# Variants of a minibinder against endolysin

The starting design was a 65-residue minibinder with four helices, and its target was an endolysin. The model could not settle on how this binder sat against the target, so no contacts could be assigned at the outset. All structures and binding effects described here were predicted, not measured in experiments.

Target sequence: MQLPANVKRWLVAGALAIILPLTARFEGLRYKAYPDPALGWAVPTICYGHTKGVRQGDTATQAQCDAWLREDMTSAMNDVLRLVNVPISPDELAAYGDFVFNVGATKFASSTMLRKLNAGDHAGACAELSRWVYAGNEKLPGLVNRRAAVRAICEHRT

Starting binder sequence: MSERVDLLIEYVIGDPELGDEDREFAEAVAAGDPSALALLRKYGFDDEVLAEFKEKIAEALEEQQ

Folding the sequences together gives this model.
Amino acid sequence: MQLPANVKRWLVAGALAIILPLTARFEGLRYKAYPDPALGWAVPTICYGHTKGVRQGDTATQAQCDAWLREDMTSAMNDVLRLVNVPISPDELAAYGDFVFNVGATKFASSTMLRKLNAGDHAGACAELSRWVYAGNEKLPGLVNRRAAVRAICEHRT
Amino acid sequence: MSERVDLLIEYVIGDPELGDEDREFAEAVAAGDPSALALLRKYGFDDEVLAEFKEKIAEALEEQQ
């Protein structure tokens, strides 16, 4: 969908306001670089899951962590808006933004979630969030909890 | 709610790269311009959120003077 630039800014701002506290809670916070749980030091990580340009031994302040979270979530939300062809609310953008932040734009682009949303099935698309609770063959309780909270946001706090 | 509005203000108005069109739109929202508000409502901003945004944006714009 072609969004006017001023609407896009406000939509993203509203969505960030909704989701950043939740994403921060689910990602946790570490001021010192740590290895990715799955990929180790091949993907040095810091703060709320920031990886771009991070090196082993790096440290950050709270202000830097907050700035990176906003930047990374904004990038995820821009990917959502590039792929979605229907109007969505700040709540929906917040939910899909967290999803893309967590699993990546490639998986969102090929998902049944996106197909349902682009077909106008907003409720069905929100429901698809509950399916994304696995890492490989393992159902993770942390993903179950995160997707449930994000789905409630997607459905406008139901 | 105020935490979400504070983040919105920082993102929309506090950006040093804010262009003239973005500032003009924010001023229209703060002034209660019906076209600006109708556009935001179309994209799911409810009246309670919009009322708080109007107030906080007007305050933030005045502080930038």

Each design carried one edit to the incumbent, meaning the best binder up to that point, and was compared with it.

## The binder's loops, first helix and third helix

The first design had leucine in place of Phe45, a loop residue between the binder's third and fourth helices with no assignable partners. Computed binding went down, and the starting design remained the incumbent. The variant had no reliable placement either, so contacts could not explain the result. Leucine kept the hydrophobic character, which suggested that the ring's size or shape mattered.

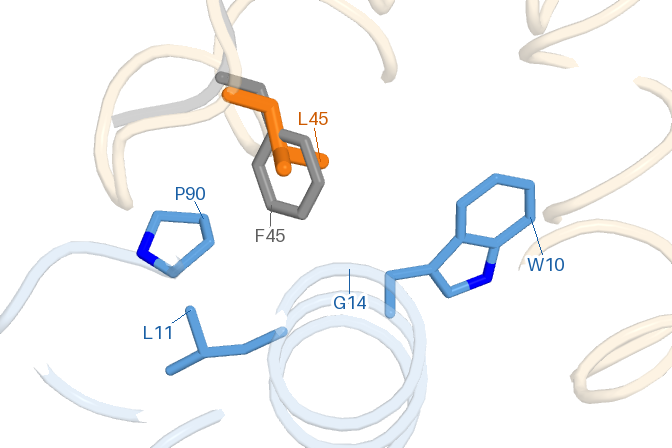
Leucine in place of binder Phe45 near target Trp10, Leu11, Gly14 and Pro90, with the old side chain gray, the new one orange and target residues blue. Each close-up shows one of several predicted models, with close polar atoms joined by dashes; a bond that most other predictions lack is treated as absent in the text.

Valine in place of Phe45 put a shorter, branched side chain at the same position. This design also came out behind in the prediction and was dropped. Its position on the target stayed uncertain, but the result fitted the idea that a smaller aliphatic group could not stand in for the ring.

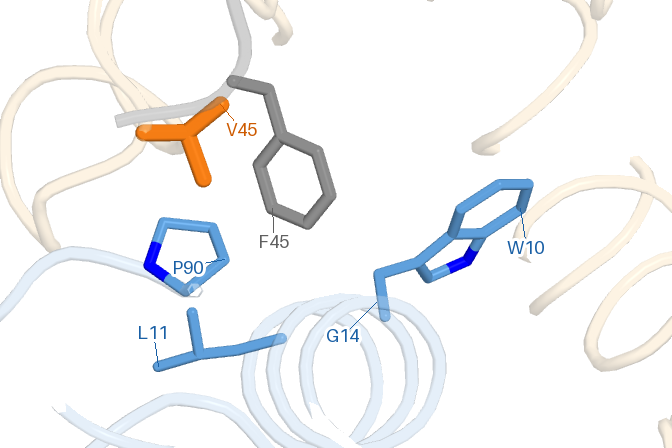
Valine in place of binder Phe45, with target Trp10, Leu11, Gly14 and Pro90.

In the binder's first helix, valine went in place of Leu8, whose contacts were likewise unknown. Predicted binding improved, and this design became the incumbent. The binder now took a defined position, with Val8 against Ala13 in a target helix. Alanine lets a neighboring helix approach closely, and leucine's forked tip may have been an awkward shape for that approach.

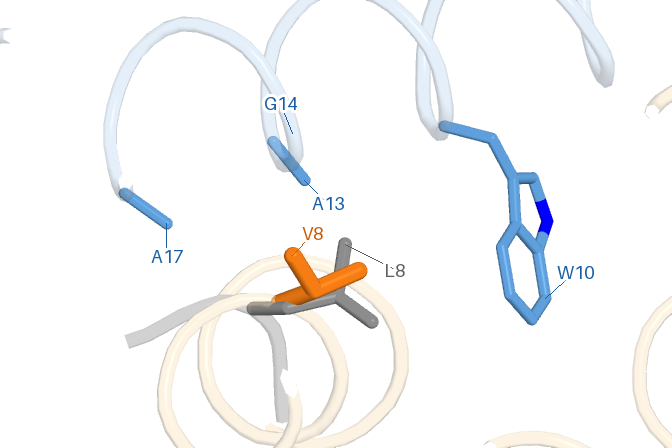
Valine in place of binder Leu8, with target Trp10, Ala13, Gly14 and Ala17.

Next came tyrosine in place of Leu18, a binder loop residue that rested against target Arg9. The calculation disfavored the edit, and leucine stayed. The model could no longer place the binder reliably. Arginine offers a hydrocarbon stem beneath its charged tip, and leucine perhaps fitted along it where a long, rigid phenol could not.

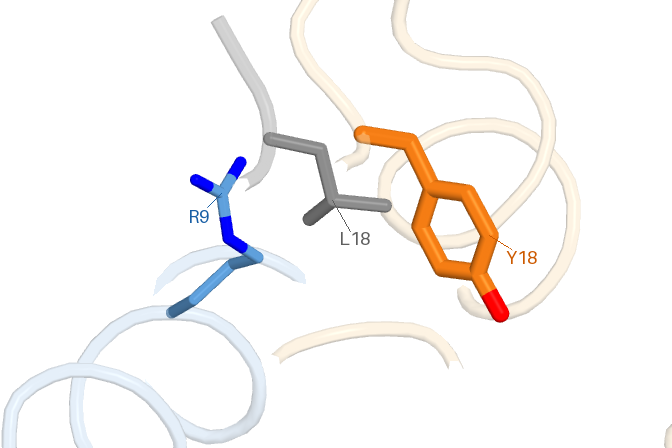
Tyrosine in place of binder Leu18, with target Arg9.

Aspartate in place of Leu37 changed a residue of the binder's third helix that had no consistent contact with the target. Predicted binding was reduced, so the incumbent stood. The variant lacked a dependable binding geometry. The cause was probably indirect: aspartate is a poor helix former, and exchanging a hydrophobic group for a charge could have unsettled the binder's own fold.

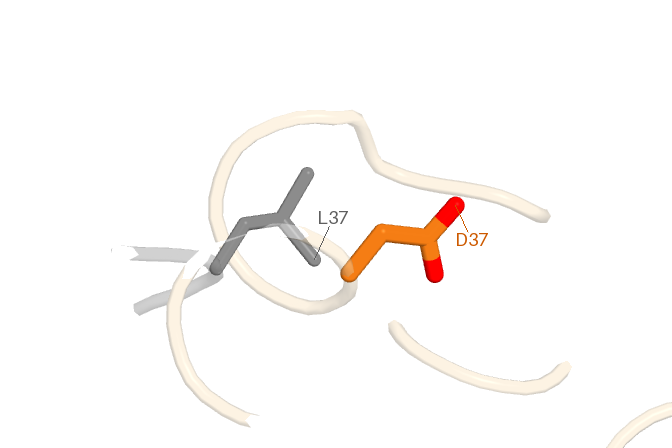
Aspartate in place of binder Leu37, with no target residue near enough to draw.

Methionine in place of Val8 lengthened the binder side chain that met target Ala13. Computed binding was about the same, and valine was retained. Methionine lay against target Gly14 and Ala17 instead. Since a long, unbranched chain was tolerated, leucine's disadvantage here seemed more a matter of shape than of size.

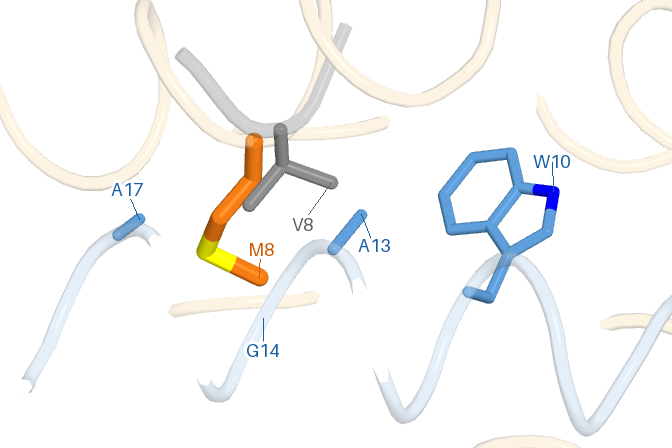
Methionine in place of binder Val8, with target Trp10, Ala13, Gly14 and Ala17.

The following design had serine in place of Asp46, a binder loop residue with no regular partner on the target. It came out ahead in the prediction, and Ser46 joined Val8 in the incumbent. The serine formed a hydrogen bond to the backbone of Thr158, the last residue of the target chain. A small hydroxyl can donate or accept such a bond, which likely suited this spot better than a negatively charged carboxylate.

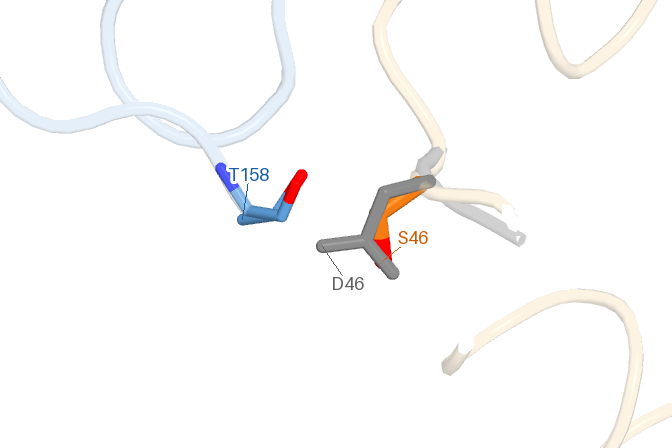
Serine in place of binder Asp46, with target Thr158.

## Along the target helix from Asn6 to Ile18

Glycine in place of Phe25 removed a ring in the binder's second helix that lay against target Asn6 and Trp10. By the model, this design was far less likely to bind, and it was discarded. No trustworthy arrangement of the complex remained. Glycine both takes away packing surface and loosens a helix, and either effect could have contributed.

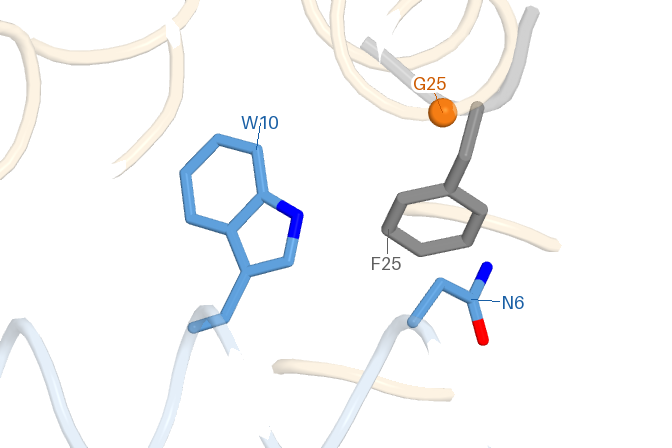
Glycine in place of binder Phe25, with target Asn6 and Trp10.

Glutamate then went in place of Phe45, which in the incumbent nestled among target Trp10, Leu11 and Pro90. Computed binding went down sharply, and phenylalanine was kept. The binder lost its defined position. A carboxylate would probably have had to shed water in this nonpolar patch with no compensating charge. Together with the leucine and valine designs, this pointed to a need for a large hydrophobic ring.

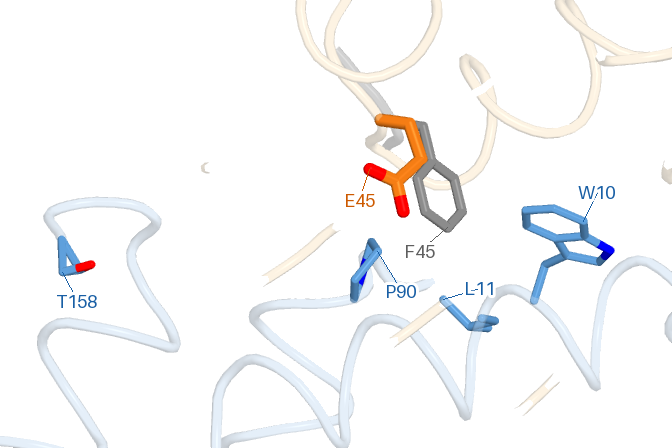
Glutamate in place of binder Phe45, with target Trp10, Leu11, Pro90 and Thr158.

Near the start of the binder's first helix, tyrosine went in place of Arg4, which touched target Ile18. The calculation strongly favored this design, and it became the incumbent, carrying Tyr4, Val8 and Ser46. The tyrosine lay against target Gly14, Ala17, Ile18 and Thr158 and made a hydrogen bond to the backbone of Gly14.

Contacts also appeared elsewhere: binder Val8 met target Gly14, binder Ile9 met target Trp10, and binder Phe25 met target Val7. Glycine leaves a shallow hollow and accessible backbone on a helix. The tyrosine plausibly covered that hollow with its ring and anchored itself through its hydroxyl, helping the rest of the binder sit closer.

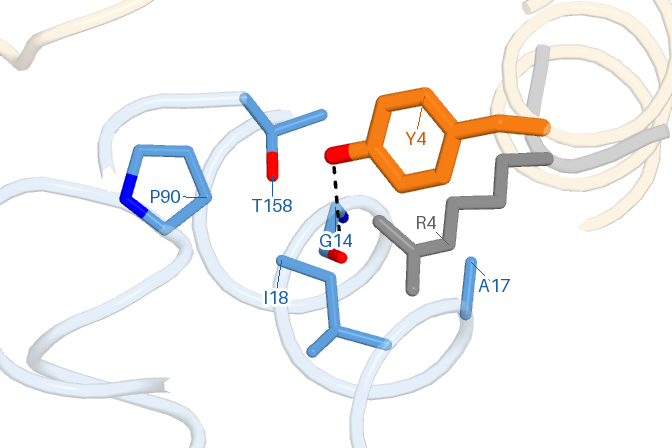
Tyrosine in place of binder Arg4, with target Gly14, Ala17, Ile18, Pro90 and Thr158.

One turn along the binder helix, lysine in place of Leu7 altered a side chain that leaned on target Ala17. Predicted binding was essentially unchanged, and the incumbent kept leucine. Lysine still reached Ala17, although binder Ile9 parted from target Trp10. Its hydrocarbon stem presumably supplied the contact while its charge stayed in water.

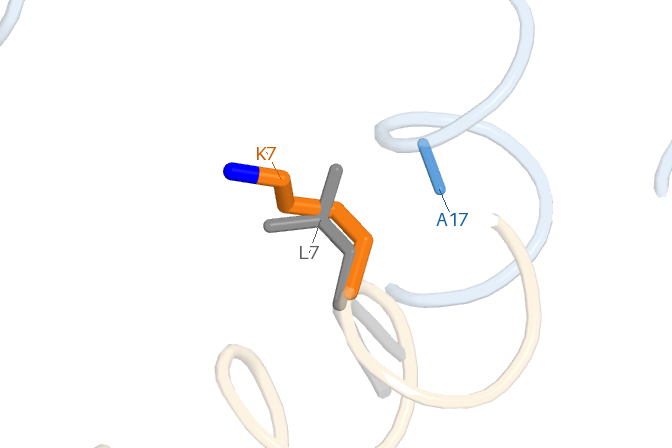
Lysine in place of binder Leu7, with target Ala17.

Glutamine in place of Phe25 replaced the binder ring that now touched target Asn6, Val7 and Trp10. The design came out far behind in the prediction and was set aside. Glutamine kept the Asn6 contact and formed a hydrogen bond to Trp10, but no longer packed against Val7 or Trp10. Binder Ile9 also lost touch with that tryptophan. Because glutamine suits helices well, the missing hydrophobic ring was the simplest explanation for both this result and the glycine one. A new hydrogen bond apparently did not repay the loss.

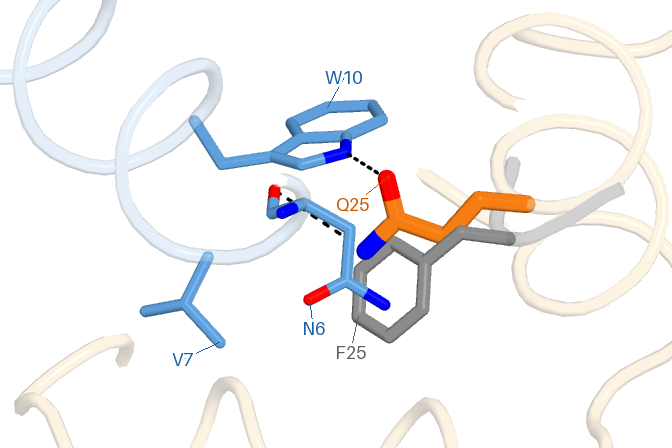
Glutamine in place of binder Phe25, with target Asn6, Val7 and Trp10.

In the binder's fourth helix, leucine went in place of Phe53, another neighbor of target Trp10. Predicted binding was reduced, and the edit was not carried forward. Leucine still met Trp10, and binder Val29 now did too. However, the binder's first helix lost the contacts of Tyr4 with target Thr158, Val8 with target Gly14, and Ile9 with target Trp10. The smaller side chain may have let the bundle shift around the tryptophan at that helix's expense.

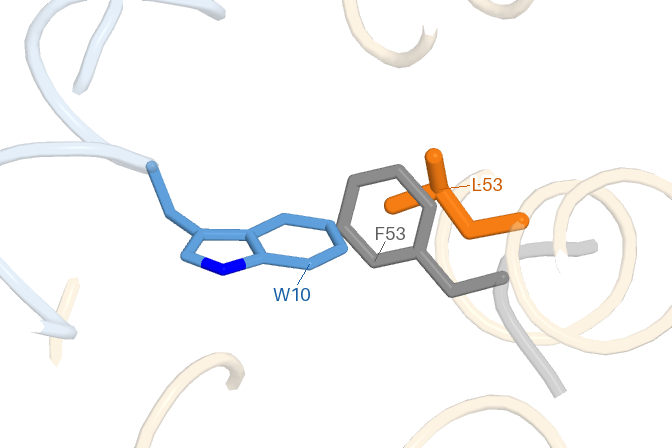
Leucine in place of binder Phe53, with target Trp10.

Phenylalanine in place of Tyr11 removed a hydroxyl from the binder's first helix. The tyrosine had covered target Ala13, Leu16, Ala17 and Arg70, with a hydrogen bond from its own backbone to Arg70. Computed binding held about level, so tyrosine stayed. Phenylalanine preserved all these interactions and also reached target Leu20. The ring and backbone seemed to do the work, with little owed to the hydroxyl.

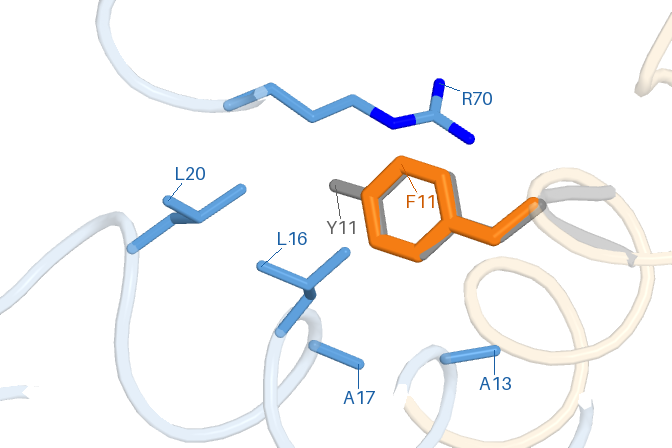
Phenylalanine in place of binder Tyr11, with target Ala13, Leu16, Ala17, Leu20 and Arg70.

Isoleucine in place of Leu39 moved the branch point of a side chain in the binder's third helix that touched target Val7. The model judged this design less likely to bind, and the incumbent was retained. Isoleucine kept the Val7 contact and binder Phe45 reached target Gly14, but binder Ile9 left target Trp10 and binder Phe25 left target Val7. Branching next to the backbone may have nudged the surrounding packing out of register.

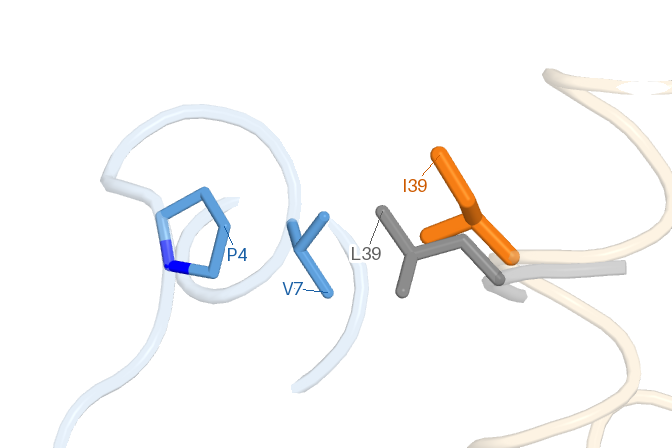
Isoleucine in place of binder Leu39, with target Pro4 and Val7.

## The binder's second helix and the loop beside target Thr158

Tyrosine in place of Ala26 enlarged a residue in the binder's second helix that only grazed target Trp10. Predicted binding was greatly reduced, and alanine stayed. The tyrosine itself still only brushed Trp10. Binder Val29 gained contact with that tryptophan, while binder Val8 and Ile9 lost it, and the backbone of binder Tyr11 lost its hydrogen bond to target Arg70. The added bulk probably crowded the bundle and displaced the first helix.

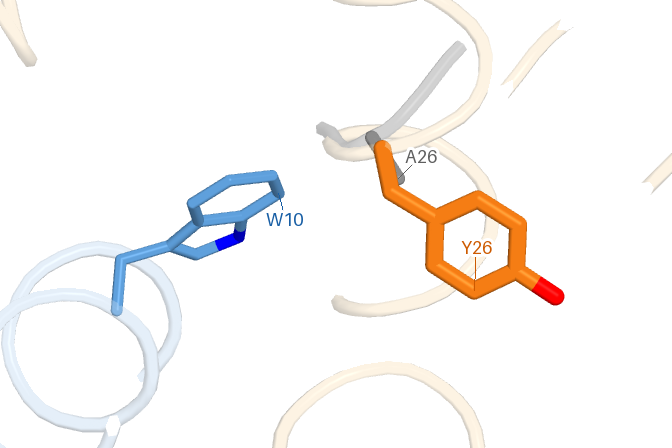
Tyrosine in place of binder Ala26, with target Trp10.

Leucine in place of Ser46 changed the binder residue that was hydrogen-bonded to the backbone of target Thr158. The calculation strongly disfavored it, and serine was kept. The variant could not be positioned with any certainty. Leucine's side chain cannot form that bond and needs more room, so this result, like the comparison with aspartate, suggested a preference for a small, neutral, polar group.

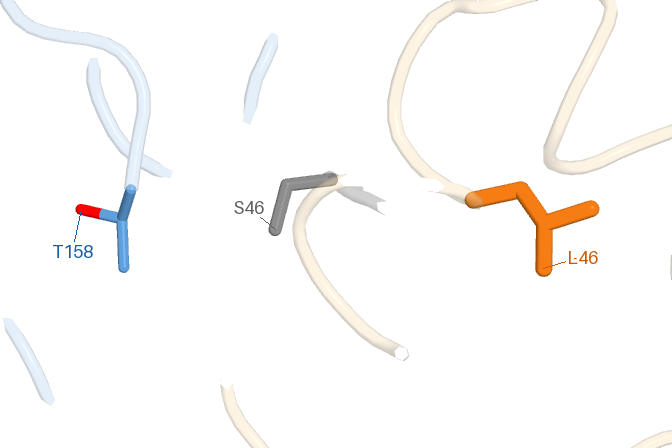
Leucine in place of binder Ser46, with the variant laid onto the earlier design's pose beside target Thr158.

Glutamate in place of Asp22 added a methylene to a binder residue that lay against target Arg9 and formed a salt bridge with it. Computed binding went down, leaving the incumbent as it was. Glutamate still touched Arg9, but the salt bridge was gone. The backbone of binder Val12 gained a hydrogen bond to Arg9, while binder Val8 and Ile9 left target Trp10 and binder Tyr11 lost its backbone bond to target Arg70. With the charge unchanged, the longer reach was the likely problem.

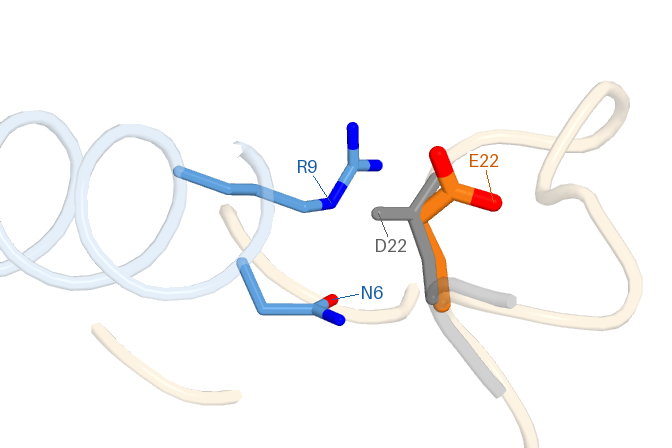
Glutamate in place of binder Asp22, with target Asn6 and Arg9.

## The whole interface

The best design overall had tyrosine in place of Arg4, valine in place of Leu8 and serine in place of Asp46. Its predicted binding was far better than that of the starting design, and its interface was modelled with confidence.

Final binder sequence: MSEYVDLVIEYVIGDPELGDEDREFAEAVAAGDPSALALLRKYGFSDEVLAEFKEKIAEALEEQQ

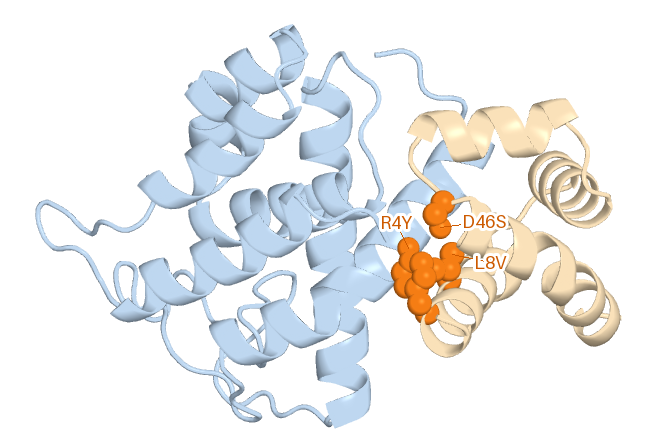
The final complex, with the target pale blue, the binder pale orange and the side chains that differ from the start as orange spheres.

The predictions favored a binder that surrounded target Trp10 with hydrophobic side chains, here Val8, Ile9, Val12, Phe25, Leu40, Phe45, Phe53 and Ile57. Phenylalanine was preferred to every alternative tried at binder positions 25, 45 and 53. Nearby, binder Leu39 and the unedited Tyr43 covered target Val7.

Against the small target residues Ala13, Gly14 and Ala17, the predictions favored a closely fitting first helix. That meant tyrosine at binder position 4, able both to pack and to bond to backbone, valine or methionine at 8, and either tyrosine or phenylalanine at 11. Position 7 accepted leucine or lysine. The preferred polar side chains were short: serine at binder position 46 for the backbone of target Thr158, and aspartate at 22 for target Arg9, which also paired with binder Asp15 and rested against binder Leu18.

By the model, the binder edits to avoid were removing the rings around target Trp10, placing a negative charge at 37 or 45, adding bulk at 18, 26 or 46, moving the branch point at 39, and lengthening the acid at 22.